# Designing a minibinder against a ferritin-like diiron protein

The target is a ferritin-like diiron domain-containing protein from Archaea.

Target sequence: MEVVENLKEAIKGETEARKKYELFANKAEEERYKEIARLFRTISYAESIHIKNHLKALSKITESEADLNNIVSINEEEIKKKVDSTRNNLIQSISGETYEFKKMYKSFMKNAQKEEIFLAEFTFELARGAEKIHSKLFIDYLKKLDKDKAIEDIDLYMCEICGNVELREPPDVCPNCDHDKRFFKKM

Starting binder: MELSEEERAFRKALRRVFEAFLDSGYGEESADREERREIADSIADLLEKGRLKEARRLARKLLF

Predicted structure:
């Protein structure tokens, strides 16, 4: 099934992104960009939500327990080489998140629809919606950095169902996954 | 009202997903058992009425 390979590819990409954003957060902290570091840590955690959802879908579809260690072998040294200035890390992150929601997940959803595998379609759709939101946040923070504007010390809330990120307060209902505000975690 | 071939295929696939929910406990992390049952009943009602987009959205919520 093409969808099984799409799930494995998504899990690999999300695992690499999670590690990359963890390292970008450390770099932002070193460069004294505390609020940008918090954003990277928040979105790194959101990637874990996507990984969890994809693994659950894969396990159900293959009727076996999917194990992350058997699917993904990441090259941490190659990921470390991608760490640059925080400004360039934001640019990299925008590019990666935009590719994921505009190309990768769009394609994977089409395959899942064609094969009539709703679990895969839904986990791709939830991740895609979150990636679009993440891209917008990275763009906003980059613009503030480029304008030499102080980034406001505000609370971030992340939906533990889908990885959507909201500023200041959680909405009554997550606009990405439709679950109520109780699933938002303060980051 | 007569359902299109696409609508019938979607309803068939969604019923399988609904049955898997009842058998496996899938989605229990996001909702308790009673809430999941209420969502499942709503999905069945929406499918009966031909309201596919709404049923699909609830099915996603049920499963995740």
């Amino acid at each position: 099934m093409e969808v099984v390979e799409n799930l494995k590819e998504a899990i690999k990409g999300e695992t690499e992104a999670r590690k990359k954003y963890e390292l970008f957060a450390n770099k932002a902290e070193e460069e004294r960009y505390k609020e940008i570091a918090r954003l990277f840590r928040t979105i790194s955690y959101a990637e874990s939500i996507h990984i969890k959802n994809h693994l659950k879908a894969l396990s159900k579809i293959t009727e076996s327990e999917a194990d992350l260690n058997n699917i993904v072998s990441i090259n941490e040294e190659e990921i470390k080489k991608k760490v640059d200035s925080t400004r360039n890390n934001l640019i990299q992150s925008i590019s990666g998140e935009t590719y994921e929601f505009k190309k990768m997940y769009k394609s994977f959803m089409k395959n899942a629809q064609k094969e009539e595998i709703f679990l895969a379609e839904f986990t791709f759709e939830l991740a895609r919606g979150a990636e679009k939101i993440h891209s917008k946040l990275f763009i906003d923070y980059l613009k503030k950095l480029d304008k030499d504007k102080a980034i406001e010390d505000i609370d971030l809330y992340m939906c533990e169902i889908c990885g959507n990120v909201e500023l200041r307060e959680p909405p009554d209902v997550c606009p990405n996954c439709d679950h109520d505000k109780r699933f938002f975690k303060k980051m | 009202m007569e359902l299109s071939e696409e609508e019938r295929a979607f309803r068939k696939a969604l019923r399988r997903v609904f049955e898997a929910f009842l058998d496996s406990g899938y989605g229990e992390e996001s909702a308790d058992r009673e809430e999941r049952r209420e969502i499942a009943d709503s999905i069945a009602d929406l499918l009966e009425k031909g309201r596919l987009k709404e049923a699909r959205r609830l099915a996603r919520k049920l499963l995740f």

All structures and binding outcomes here are computed predictions, and none has been measured.

## 1. p.Arg56Ile and p.Arg60Lys

The interaction made by this mutant is predicted to be far weaker than that of the parent sequence, initially the starting binder. Both arginines, in binder helix 3, pack on target Phe122 and form salt bridges: Arg56 with Glu121 and Glu125, Arg60 with Glu125 and Asp178. The mutant cannot be placed reliably. Lysine keeps a positive charge whereas isoleucine does not, making position 56 the likelier cause.

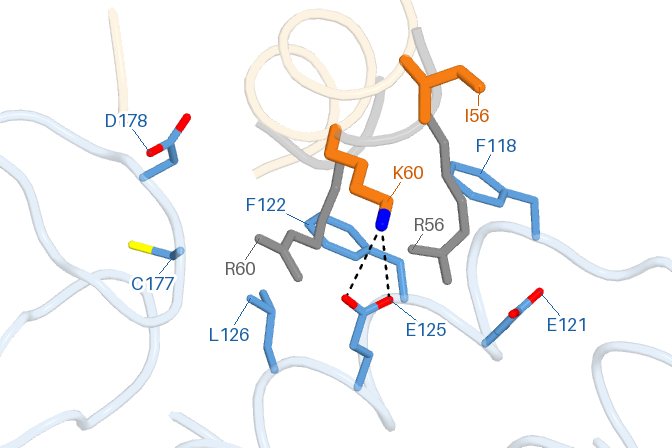
Changes p.Arg56Ile and p.Arg60Lys near target Glu121, Phe122, Glu125 and Asp178, with old side chains gray, new ones orange and target residues blue. Each close-up shows one of several predicted models, with close polar atoms joined by dashes; the discussion ignores those that don't recur across predictions.

## 2. p.Ala59Phe and p.Arg60Lys

The predicted outcome is a large gain of affinity. Ala59 reaches only target Phe122, while Phe59 spans Phe118 and Phe122, plausibly burying more of this aromatic patch. Lys60 retains target Phe122, Leu126 and Glu125 but gives up arginine's links to Asp178 and the Asn176 backbone. Binder Arg16 gains a salt bridge with target Glu116. This mutant becomes the parent sequence.

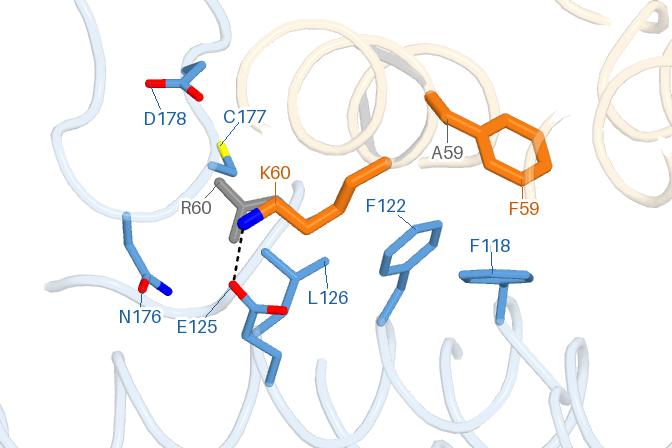
Changes p.Ala59Phe and p.Arg60Lys with target Phe118, Phe122, Glu125 and Asp178.

## 3. p.Ala13Gly and p.Leu63Phe

With these changes, predicted binding declines steeply, and no dependable binding arrangement emerges. In the parent sequence, Ala13 of helix 1 rests on target Phe118, and Leu63 of helix 3 on Leu119 and Phe122. Glycine may loosen its helix, or phenylalanine may crowd a site that fits leucine.

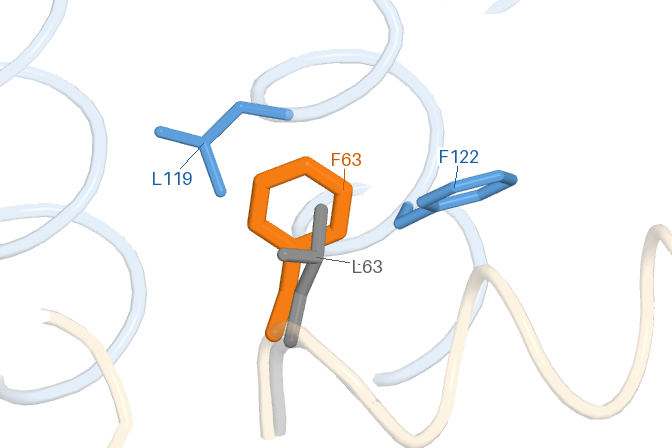
Change p.Leu63Phe beside target Leu119 and Phe122.

## 4. p.Ala13Gly and p.Phe59Tyr

Predicted affinity is severely compromised. Tyr59 keeps both target rings, Phe118 and Phe122, but Gly13 only grazes Phe118, and binder Leu14 and Val17 lose it. Alanine's methyl group may help seat helix 1, although a cost from the tyrosine hydroxyl cannot be excluded.

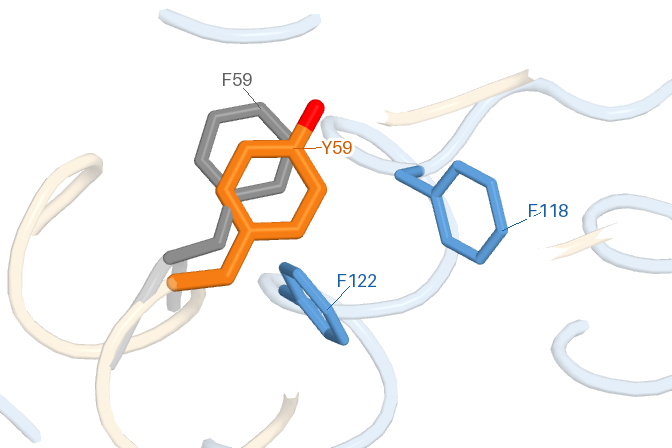
Change p.Phe59Tyr beside target Phe118 and Phe122.

## 5. p.Phe10Val and p.Phe59Met

This mutant's interaction is predicted to lose strength against the parent sequence. Both original rings pack on target Phe118. Val10 in helix 1 makes no lasting contact, Met59 holds only Phe122, and binder Arg16 loses target Glu116. Poorer coverage of Phe118 is a plausible reason.

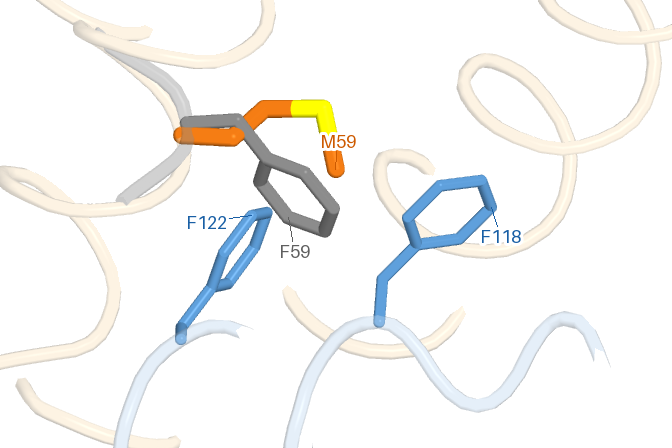
Change p.Phe59Met with target Phe118 and Phe122.

## 6. p.Tyr26Gln, p.Glu35Val and p.Phe64Trp

The prediction is a large loss of affinity, with no trustworthy placement. Binder loop residue Tyr26 normally lies against target Lys56, Lys60 and Leu119, and Glu35 of helix 2 pairs with Arg182, though close to the like-charged Asp180. The binder's terminal Phe64 nestles among target Asn53, Leu119, Phe122, Thr123 and Leu126. Losing a ring, losing a charge or overfilling this pocket could each be responsible.

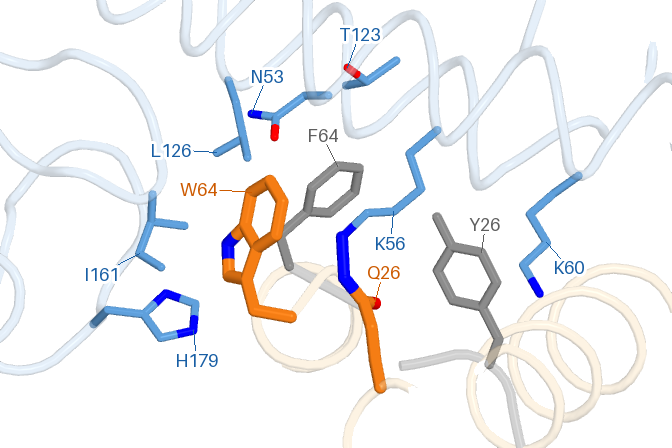
Changes p.Tyr26Gln and p.Phe64Trp near target Asn53, Lys56, Lys60, Thr123 and Leu126.

## 7. p.Leu14Met and p.Lys60Gln

These changes bring a sharp decline in predicted binding. Met14 in helix 1 packs on target Phe118 as leucine does. Gln60 still touches target Phe122 and Leu126, but its link to Glu125 goes from a salt bridge to a hydrogen bond. A neutral amide probably suits this acidic edge less well.

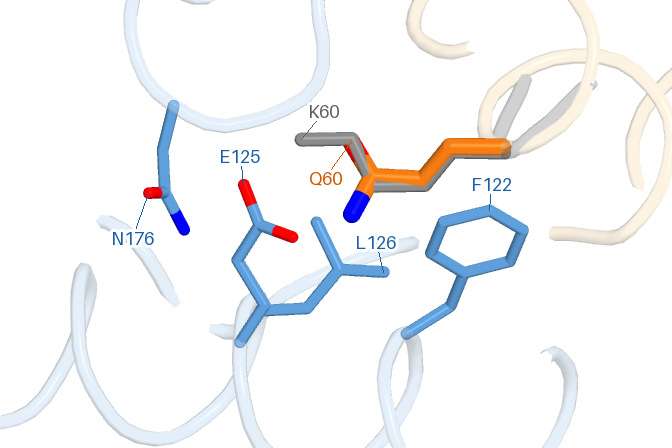
Change p.Lys60Gln with target Phe122, Glu125 and Leu126.

## 8. p.Lys61Ile and p.Phe64Trp

Expected affinity is badly compromised, and the binder's position is uncertain. Lys61 in helix 3 ordinarily packs on target His179 and hydrogen-bonds to it through the backbone. Both mutants carrying Trp64 fare poorly, suggesting that it is too bulky for the Phe64 pocket, but neither tests it alone.

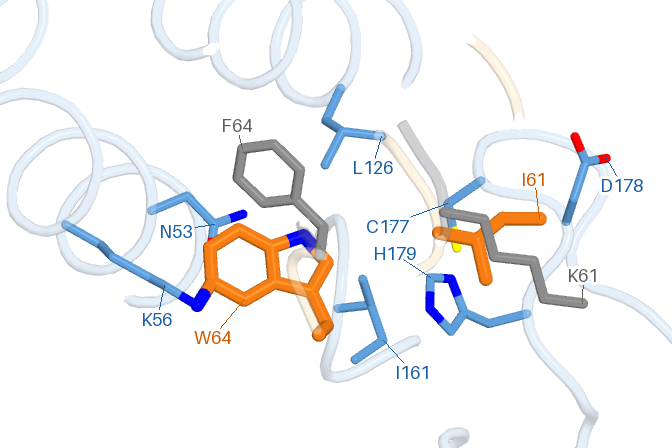
Changes p.Lys61Ile and p.Phe64Trp near target Asn53, Leu126 and His179.

## 9. p.Arg56Lys, p.Lys60Leu and p.Phe64Lys

The modelled interaction is far weaker than that of the parent sequence, with no credible docked structure. Lys56 shortens the binder side chain bridging target Glu121 and Glu125, Leu60 removes a charge facing Glu125, and Lys64 replaces a ring in a largely hydrophobic pocket with a charge. Their effects cannot be separated.

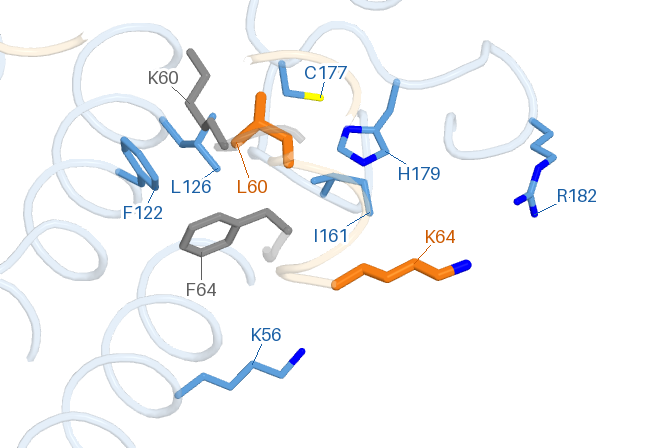
Changes p.Lys60Leu and p.Phe64Lys near target Phe122, Leu126 and His179.

## 10. p.Phe21Tyr and p.Lys60Gln

The predicted outcome is a large loss of affinity. Phe21 in helix 1 packs on target Lys60 and Leu119, whereas Tyr21 has no stable contact. Gln60 again offers target Glu125 only a hydrogen bond. Binder Arg57 gains one to the target Asn176 backbone, but binder Arg16 and Glu29 lose their salt bridges to Glu116 and Lys56. Two poor results with Gln60 suggest that charge matters here.

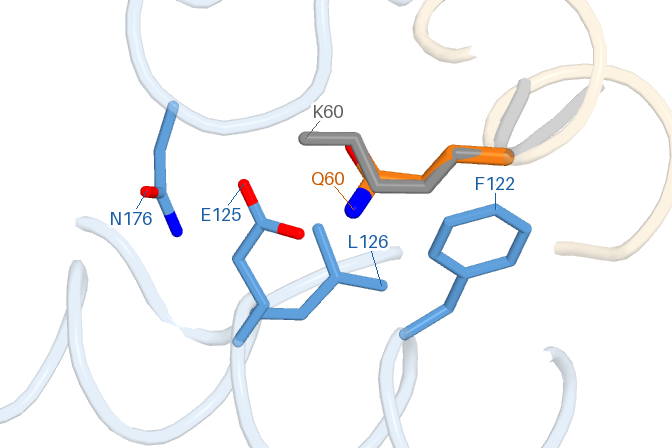
Change p.Lys60Gln with target Phe122, Glu125, Leu126 and Asn176.

## 11. p.Asp32Pro and p.Ala44Ser

These changes improve predicted binding. Loop residue 32 goes from no steady contact to brushing target Arg182, while position 44 in helix 2 has none before or after. Binder Phe59 even loses target Phe118, so the contacts do not explain the gain. Proline may stiffen the loop. This mutant becomes the parent sequence.

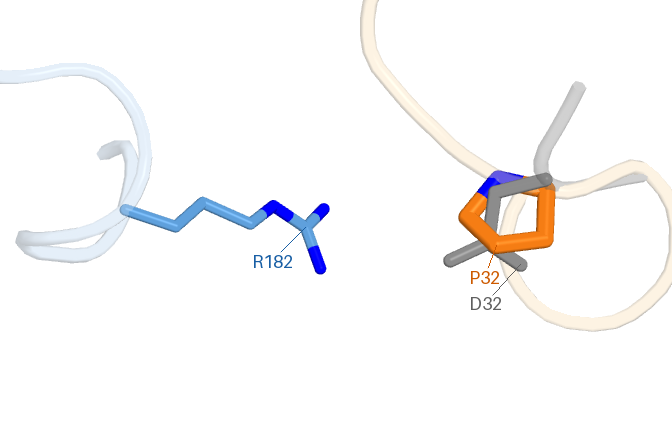
Change p.Asp32Pro near target Arg182.

## 12. p.Val17Asn, p.Ala31Leu and p.Lys53Arg

Predicted affinity is improved. Asn17 in helix 1 keeps valine's packing on target Phe118 and adds hydrogen bonds to the backbone of Glu116 and Phe118. In the loop, Ala31 only skims target Arg182, while Leu31 packs on His179 and Phe183. Binder position 53 has no steady contact either way. Binder Ala13 also gains target Glu116, and Phe59 regains Phe118. The new hydrogen bonds and packing may both contribute, and all three changes enter the parent sequence.

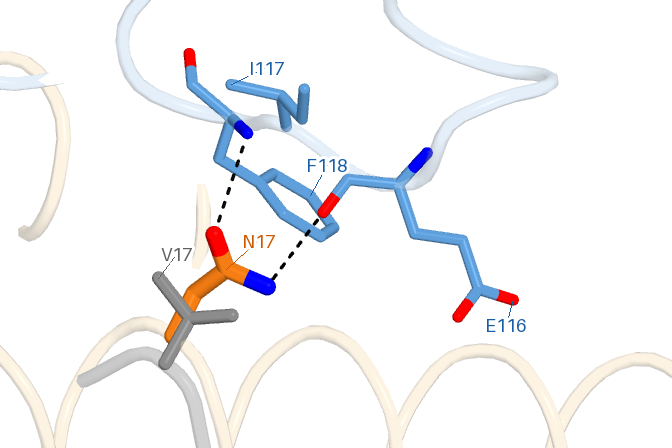
Change p.Val17Asn with target Glu116, Ile117 and Phe118.

## 13. p.Gly27Pro, p.Leu31Ala and p.Leu63Val

The interaction is predicted to lose strength. Pro27, like glycine, scarcely meets target Lys56, and Val63 retains Leu119 and Phe122, but Ala31 gives up His179 and Phe183. Binder Phe64 gains target Lys56. However, Phe21 loses target Lys60, and Tyr26 loses Lys56 and a hydrogen bond to the Ala57 backbone. Lost packing and a reshaped loop are both plausible causes.

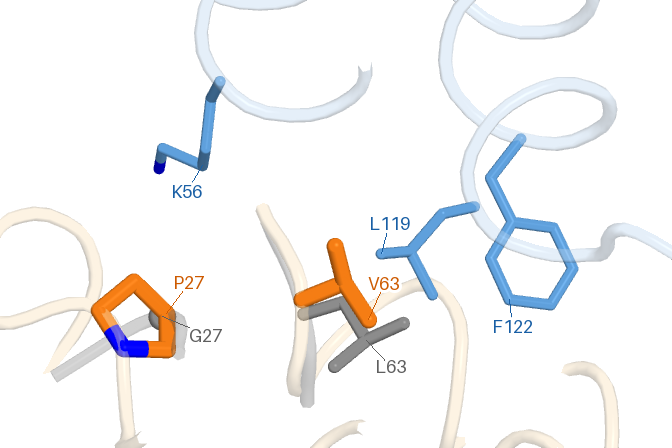
Changes p.Gly27Pro and p.Leu63Val with target Lys56, Leu119 and Phe122.

## 14. p.Phe21Trp and p.Ser30Tyr

The prediction is a loss of affinity. Loop residue Ser30 lightly touches target Ile161 and Phe183, whereas Tyr30 packs on Ile161 and hydrogen-bonds to Lys52 and Asn53. Binder Ser24 gains a hydrogen bond to target Lys60. Yet Trp21 loses target Lys60 and Leu119, and binder Arg57 stops packing on Asp178. As with Tyr21, a larger ring seems to fit poorly, perhaps outweighing the additions.

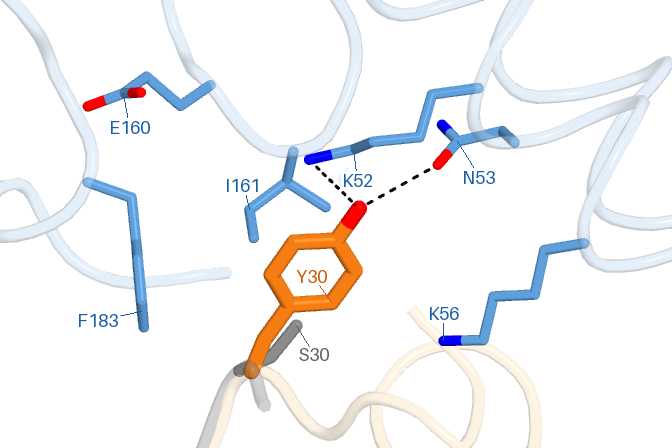
Change p.Ser30Tyr with target Lys52, Asn53, Ile161 and Phe183.

## 15. p.Pro32Ser and p.Lys60Arg

These changes leave predicted binding about the same, and the parent sequence stays. Arg60 keeps lysine's contacts and recovers target Asp178 and the Asn176 backbone. Ser32 loses proline's faint touch on target Arg182, and binder Leu31 loses Phe183. The effects may cancel, or either positive residue may serve at 60, which would point to Phe59 as the source of mutant 2's gain.

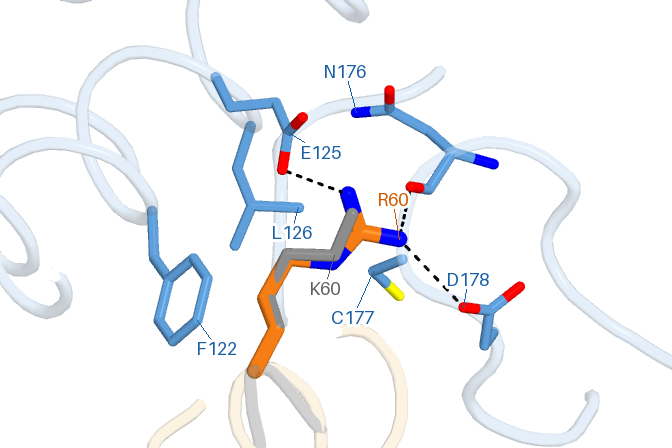
Change p.Lys60Arg with target Phe122, Glu125, Asn176 and Asp178.

## 16. p.Leu14Val and p.Phe64Leu

Predicted affinity is heavily compromised. Leu64 holds target Phe122 and Leu126 but loses Asn53, Leu119 and Thr123, apparently underfilling the pocket. Val14 still meets target Phe118, yet binder Asn17 loses both backbone hydrogen bonds and Ala13 loses Glu116, suggesting that helix 1 shifts. Binder Glu35 also approaches the like-charged target Asp180.

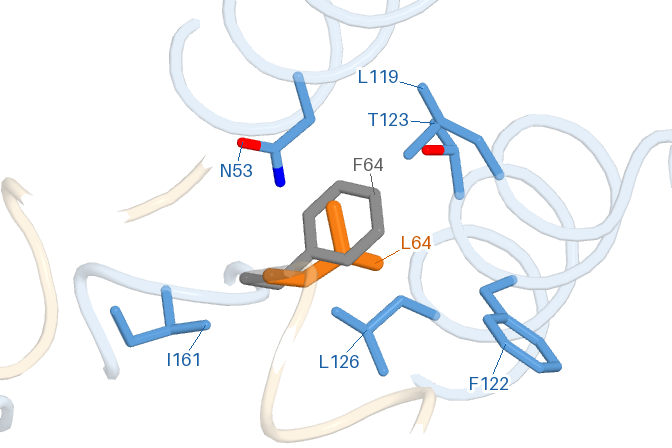
Change p.Phe64Leu with target Asn53, Leu119, Phe122, Thr123 and Leu126.

## What the predictions favor

The best design is mutant 12, predicted with a confident interface to bind far better than the start. It carries p.Val17Asn, p.Ala31Leu, p.Asp32Pro, p.Ala44Ser, p.Lys53Arg, p.Ala59Phe and p.Arg60Lys.

Final binder: MELSEEERAFRKALRRNFEAFLDSGYGEESLPREERREIADSISDLLEKGRLREARRLFKKLLF

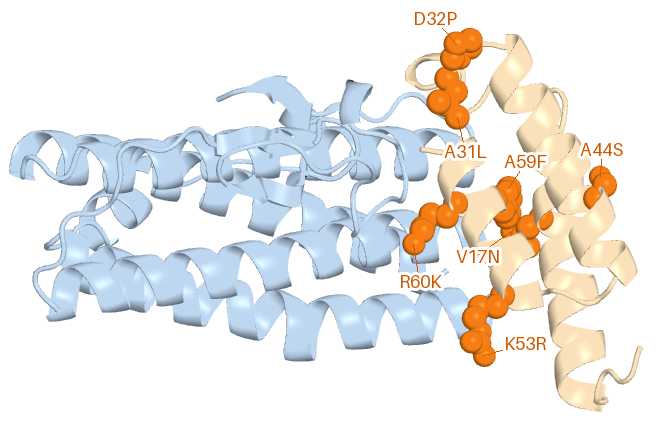
The final complex, with the target pale blue, the binder pale orange and side chains that differ from the start as orange spheres.

The predictions favor close hydrophobic coverage of target Phe118, Leu119, Phe122 and Leu126. Binder Phe10, Ala13 and Leu14 surround Phe118, Phe59 spans both target rings, and Leu63 and Phe64 cover the remainder. Binder Phe21 and Tyr26 extend the packing to target Lys60.

Around this core, they favor positive side chains facing target Glu121 and Glu125: arginine at binder position 56 and lysine or arginine at 60. The best design also has Asn17 bonding to the target backbone and Leu31 against target His179 and Phe183, while binder Arg16, Glu29, Glu35 and Arg57 pair with target Glu116, Lys56, Arg182 and Asp178, respectively.

Every mutant combines changes, so single-residue lessons remain inferences. The pattern argues against neutral residues at binder positions 56 and 60, glycine at 13, larger rings at 21, and replacing Phe64 with a bulkier, smaller or charged side chain.